# Substitutions in a minibinder against a head-tail adaptor protein

The target was the head-tail adaptor protein from Microbacteriaceae.

Target sequence: MTARYEPIVIRRAVEVFNPDGDPVGTDWADHLTLSGKFAPSNPSEALEVGKNTVITGGTVYARDLPARPDITSNDRARVRGVEYPIDGEVGAWLRQSTWAVQFAIKAAI

Starting minibinder sequence: QTMAEAFLEKFPELYEKFVEAKKNGKIDFPEMAEEVLKAVAGANKTGLSPRDIKFDIGEFLHGNRALLGNKEAFREAAVDFFEELEQQ

Here is the predicted structure of the unmutated complex.
């Protein structure tokens, strides 16, 4: 069985201000990068049958982190160049001596 | 009873569920992992918590999803997985 970790970039909203200090919008910045596994809900064999298959959900698994990752449900996850909103609570827990994290994603924006 | 043995008692039912989910193009790995955890948790003699075991099952199911459709290969992979997990 071949399991591969890949980069998963956590994106965080940053408020943008005009020169007068007024908020004028939101930008997104790279916040941190996980080395993790991305498990889309649609298996790749089924997806390869359709011509424009859209990922509508999935799970991110990451472990062996040295500290609790600062990830919230308001962040987004970019995987293989596609940015997905995080769906629901981000699970983060101490697994023996390192941290594990698990969260769901939903359809790309 | 080992977790591998407990899994095998539920294997026919679980396997058919997983194959059906794959055929329908929608596998919820955390949900499937929870179902497997329910079948094996009573046999857990490792130092791993139920949450740790569920995490590992979810990764296993995703990593071995190609074997859904080959019942004997999937069963053998699952037994090997639980035997390795029990070395924790």
């Amino acid at each position: 069985m071949t399991a591969r970790y890949e980069p998963i970039v956590i994106r965080r909203a940053v408020e943008v201000f005009n020169p007068d200090g007024d908020p004028v919008g939101t930008d997104w910045a790279d916040h941190l990068t996980l080395s993790g596994k991305f498990a889309p809900s649609n298996p790749s064999e089924a997806l390869e049958v359709g011509k424009n298959t859209v990922i509508t959900g999935g799970t991110v698994y990451a472990r062996d982190l040295p500290a609790r990752p600062d990830i919230t449900s308001n962040d987004r996850a970019r995987v293989r160049g596609v940015e997905y909103p995080i769906d629901g609570e981000v699970g983060a827990w101490l697994r023996q001596s390192t941290w594990a994290v698990q969260f769901a994603i939903k359809a790309a924006i | 009873q080992t977790m591998a043995e407990a899994f095998l008692e539920k294997f026919p039912e679980l396997y058919e569920k997983f194959v059906e989910a794959k055929k329908n193009g929608k596998i919820d790995f955390p949900e499937m992992a929870e179902e497997v955890l329910k079948a094996v948790a009573g046999a857990n003699k490792t130092g791993l918590s139920p949450r740790d075991i569920k995490f590992d099952i979810g990764e296993f199911l995703h990593g071995n999803r190609a074997l859904l459709g080959n019942k004997e290969a999937f069963r053998e992979a699952a037994v090997d997985f639980f035997e390795e997990l029990e070395q924790q």

All structures and changes in binding described here were computational predictions, and none was checked by experiment.

## F29P+L48Q

The first mutant, F29P+L48Q, scored far below the starting sequence, which remained the working design. Binder F29, in helix 2, had rested against target A39, while the loop residue L48 had only grazed target R95 and Q96. The mutant could not be placed reliably on the target. Proline removes an aromatic ring and restricts the backbone, but its effect was not separated from that of L48Q.

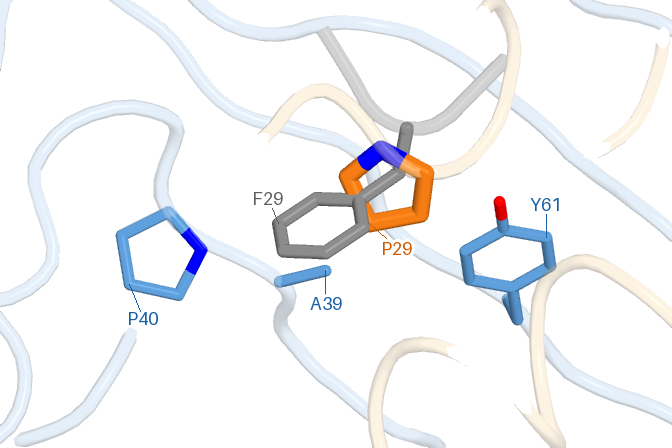
F29P beside target A39, P40 and Y61, with the old side chain in gray, the new one in orange and target residues in blue. Here and below, any dashes link polar atoms that lie close in one sampled model; the discussion ignores those that don't recur across predictions.

## R51L+F55N

R51L+F55N, both in helix 3, was predicted to impair binding severely. Binder R51 had lain against target W93, and F55 had nestled among target Y61, A62, R63, W93 and Q102. No dependable complex emerged. A small, polar asparagine probably could not replace the ring, although either substitution may have contributed.

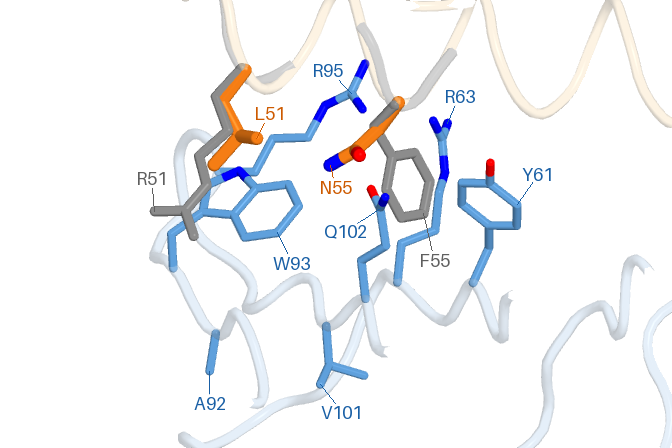
R51L+F55N laid onto the earlier design's pose, near target Y61, R63, W93 and Q102.

## G42P in the starting design

The calculation strongly disfavored G42P. This glycine in binder helix 2 had made no persistent contact with the target, yet the mutant's binding mode was uncertain. Proline can distort a helix, but the contacts offered no explanation.

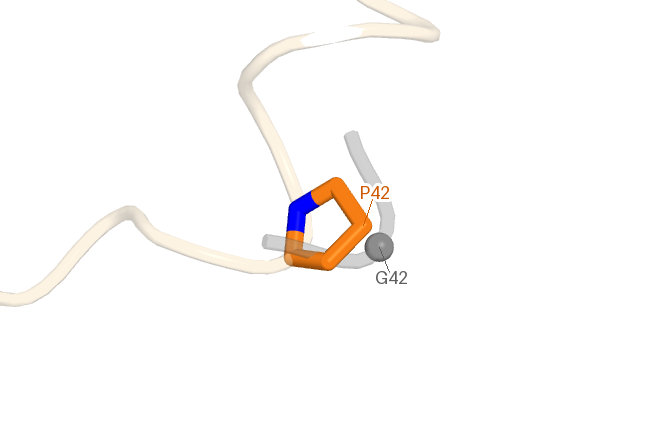
G42P, with no target residue near enough to be drawn.

## A66V

A66V, in helix 3, also scored far below the working design. The alanine had no stable partner on the target, and the valine mutant gave no reliable complex. No specific lost interaction accounted for the result.

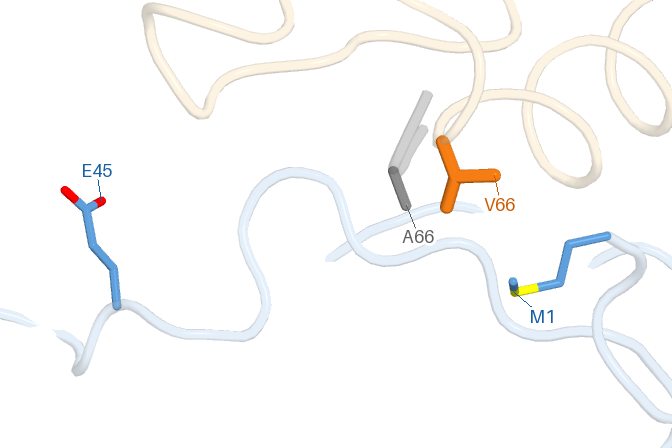
A66V with target M1 and E45.

## F29L

F29L was predicted to impair binding greatly. The leucine kept the contact with target A39 and also reached Y61. Elsewhere, binder F55 exchanged target A62 for A100, binder E59 gained a salt bridge to target R63, and binder R65 hydrogen-bonded to the backbone of target P40. These additions did not make a better design, and may have reflected an interface shifting to accommodate the loss of a flat ring.

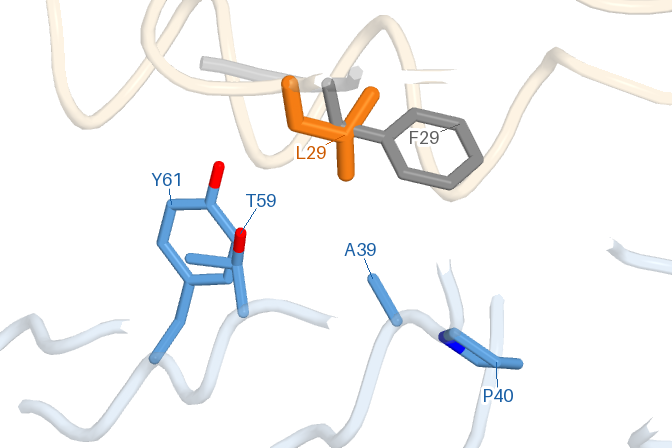
F29L among target A39, P40, T59 and Y61.

## I27Y+A66V

I27Y+A66V scored above the starting sequence and became the working design. In a binder loop, I27 had touched target P43 and formed a backbone-to-backbone hydrogen bond with target S41. Tyrosine kept both interactions, lay against S41 and added another backbone-mediated hydrogen bond to it. Binder V66 made no lasting contact. Since A66V alone had been strongly disfavored, the gain probably came from tyrosine securing the loop, although I27Y was not examined alone.

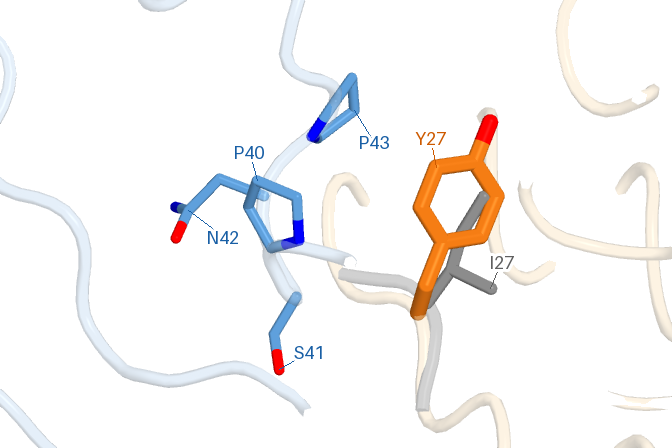
I27Y alongside target P40, S41, N42 and P43.

## G25L+F81I

The double mutant G25L+F81I was heavily disfavored by the calculation. Binder G25, in a loop, had brushed target S41, N42 and P43, and F81 in helix 4 had contacted target M1. The mutant had no well-defined position on the target. Leucine may have strained a turn suited to glycine, or isoleucine may have filled the ring's space poorly.

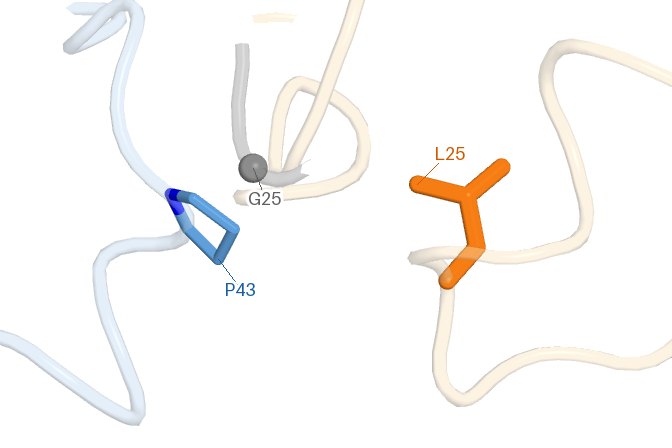
G25L superimposed on the earlier design's pose, beside target P43.

## Y27I+P30F

Y27I+P30F scored far below the working design. Restoring isoleucine removed the extra interactions with target S41. In helix 2, binder P30 had touched only target T59, whereas phenylalanine also reached Y61 and Q102. Binder H62 gained packing and a hydrogen bond with target Y61, but binder F55 lost target A62 and Q102, and binder D52 lost a backbone hydrogen bond to target R95. The new ring may have crowded F55, though the two substitutions were confounded.

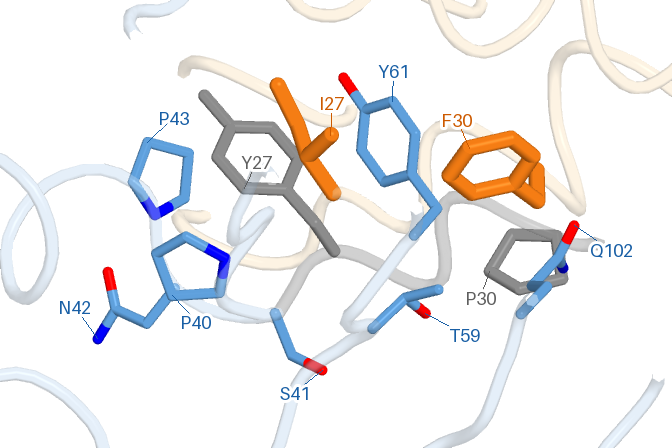
Y27I+P30F with target S41, P43, T59, Y61 and Q102.

## P30F

On its own, P30F was predicted to impair binding sharply. The proline had fitted against target T59, and its replacement left no trustworthy model of the complex, even with binder Y27 retained. This suggested that the position needed a compact side chain, the rigid backbone of proline, or both.

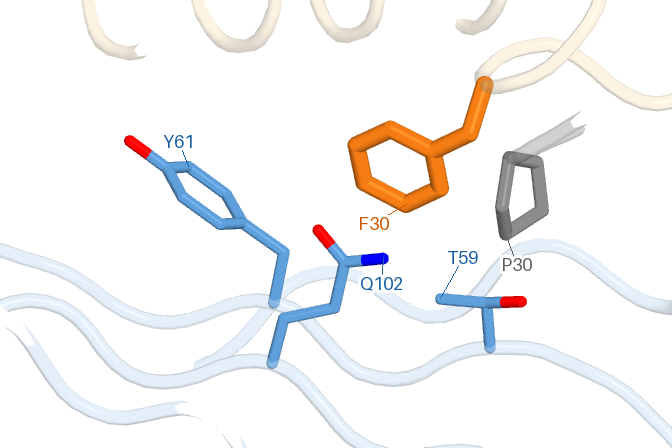
P30F near target T59, Y61 and Q102.

## D56Y

The calculation disfavored D56Y by a wide margin. From helix 3, the aspartate had formed salt bridges with target R63 and R95. The mutant could not be positioned with any certainty, plausibly because a bulky, neutral tyrosine could not balance the charge of those arginines.

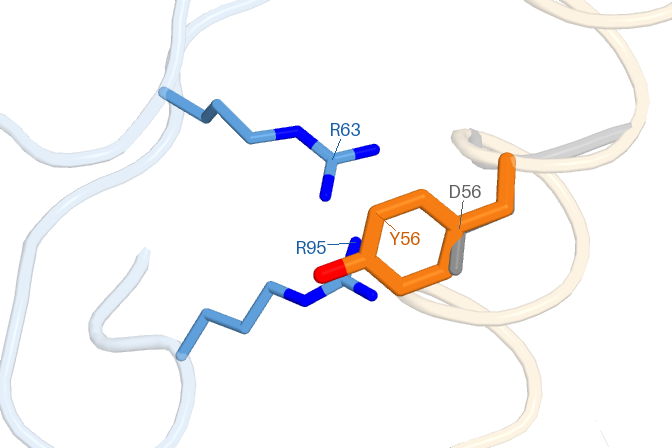
D56Y laid onto the earlier design's pose, with target R63 and R95.

## F29V

F29V scored below the working design. Like leucine before it, valine touched target Y61 as well as A39, while binder Y27 lost its packing and additional hydrogen bond with target S41. Both aliphatic replacements had thus been disfavored, suggesting that the phenylalanine ring helped to seat this part of the binder.

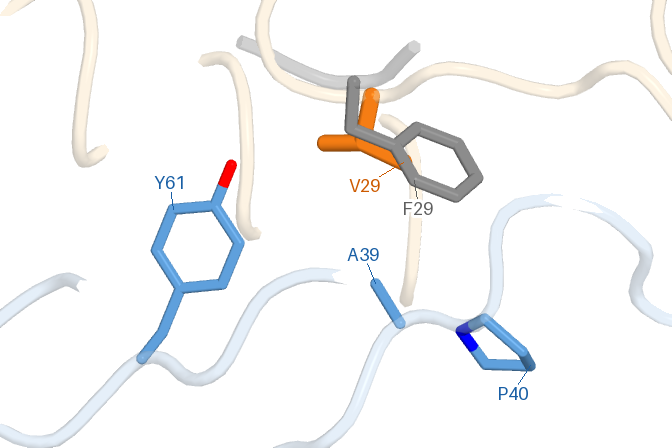
F29V next to target A39, P40 and Y61.

## R51Y

R51Y was predicted to impair binding substantially. The arginine had lain against target W93, and with tyrosine no reliable arrangement was found. A flexible, positively charged side chain can pair well with a tryptophan ring, which might explain why neither this mutant nor the double mutant containing R51L was favored.

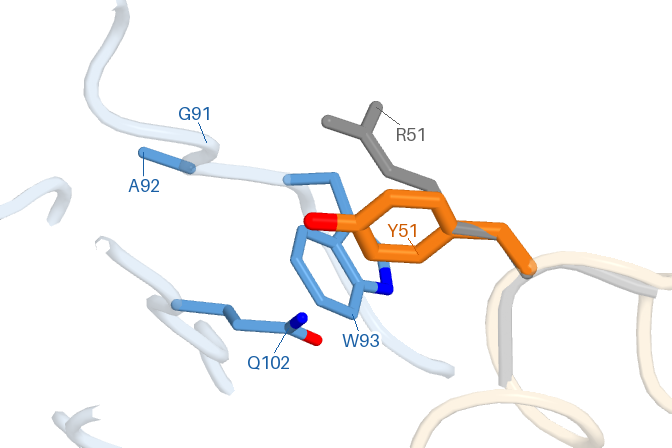
R51Y overlaid on the earlier design's pose, near target G91, A92, W93 and Q102.

## F55Q

The single substitution F55Q scored far below the working design. Phenylalanine had filled the target patch around Y61, R63 and W93, and the glutamine mutant yielded no credible complex. A polar amide was probably a poor substitute for a broad hydrophobic ring among these side chains.

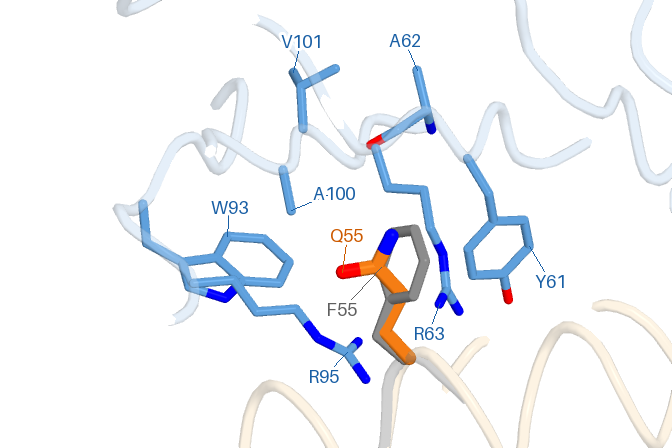
F55Q placed on the earlier design's pose, among target Y61, A62, R63 and W93.

## G42P in the I27Y+A66V background

Introduced into the current working design, G42P was predicted to improve binding and was carried forward. Neither glycine nor proline contacted the target persistently, so the contacts did not explain the gain. The same substitution had been strongly disfavored in the starting sequence. Its effect may have depended on the background, or the reversal may have reflected uncertainty in the calculation.

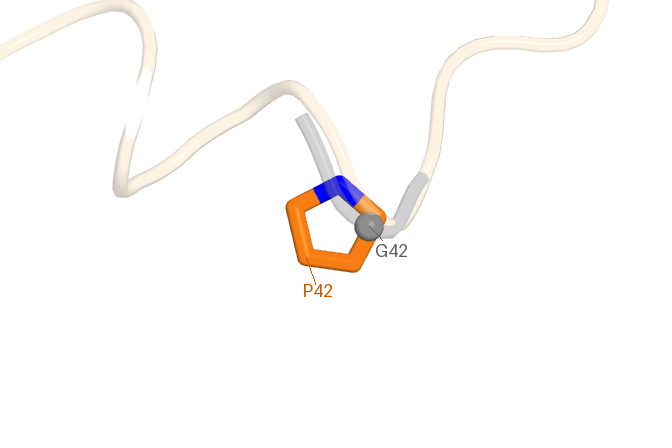
The G42P site, with no target residue within drawing distance.

## F55L+E59D

F55L+E59D was strongly disfavored by the calculation. Binder E59 had lain against target K37 and Y61 and formed a salt bridge with the lysine, one helical turn from binder F55. Although hydrophobicity and charge were preserved, the mutant's placement was unresolved. Size and reach therefore seemed to matter at one or both positions.

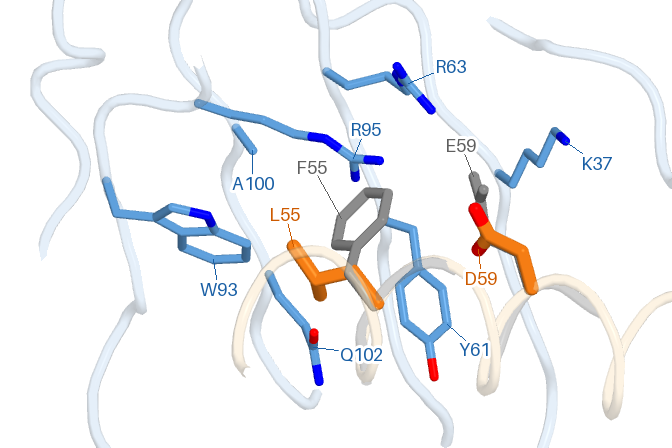
F55L+E59D laid onto the earlier design's pose, with target K37, Y61, R63 and W93.

## G63D

G63D scored above the working design and was retained. The glycine, in helix 3, had only skimmed target M1, T2 and A3, whereas aspartate met target K37 and formed a salt bridge with it. Binder H62 also came against K37, and binder E59 gained a hydrogen bond to target Y5. A second carboxylate probably complemented the lysine while leaving its pairing with E59 intact.

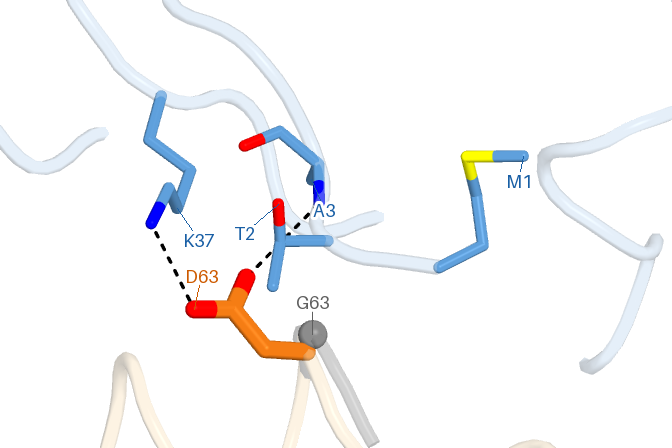
G63D with target M1, T2, A3 and K37.

## I27Y+G42P+G63D+A66V

The best design overall carried I27Y+G42P+G63D+A66V. It scored far above the starting sequence, and its interface was predicted with confidence.

Final minibinder sequence: QTMAEAFLEKFPELYEKFVEAKKNGKYDFPEMAEEVLKAVAPANKTGLSPRDIKFDIGEFLHDNRVLLGNKEAFREAAVDFFEELEQQ

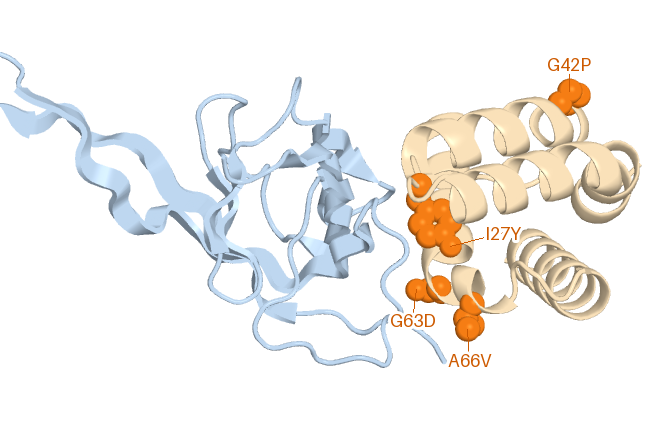
The whole final complex, with the target in pale blue, the binder in pale orange and side chains that differ from the start as orange spheres.

## What the predictions favored

The predictions favored a helix 3 combining an aromatic anchor with acidic side chains. Binder F55 occupied the target strand surface around Y61, R63 and W93, and every mutant replacing it was strongly disfavored. Binder D56 paired with target R63 and R95, while binder E59 and D63 converged on target K37. Arginine was preferred at binder position 51, against target W93. Binder D52 hydrogen-bonded to the same tryptophan but was never varied.

Outside that helix, the calculation favored tyrosine at binder position 27 against target S41 and P43, phenylalanine at 29 against target A39, and proline at 30 against target T59. Binder P42 and V66 offered no general rule, since neither made lasting contact and each had been disfavored alone in the starting sequence.

The changes to avoid, on these predictions, were smaller or polar side chains at binder position 55, aliphatic ones at 29, a bulky ring at 30, and tyrosine in place of the charges at 51 or 56. Additional contacts were no guarantee of improvement: they accompanied predicted gains where the existing interactions were preserved, and predicted losses where those interactions were displaced.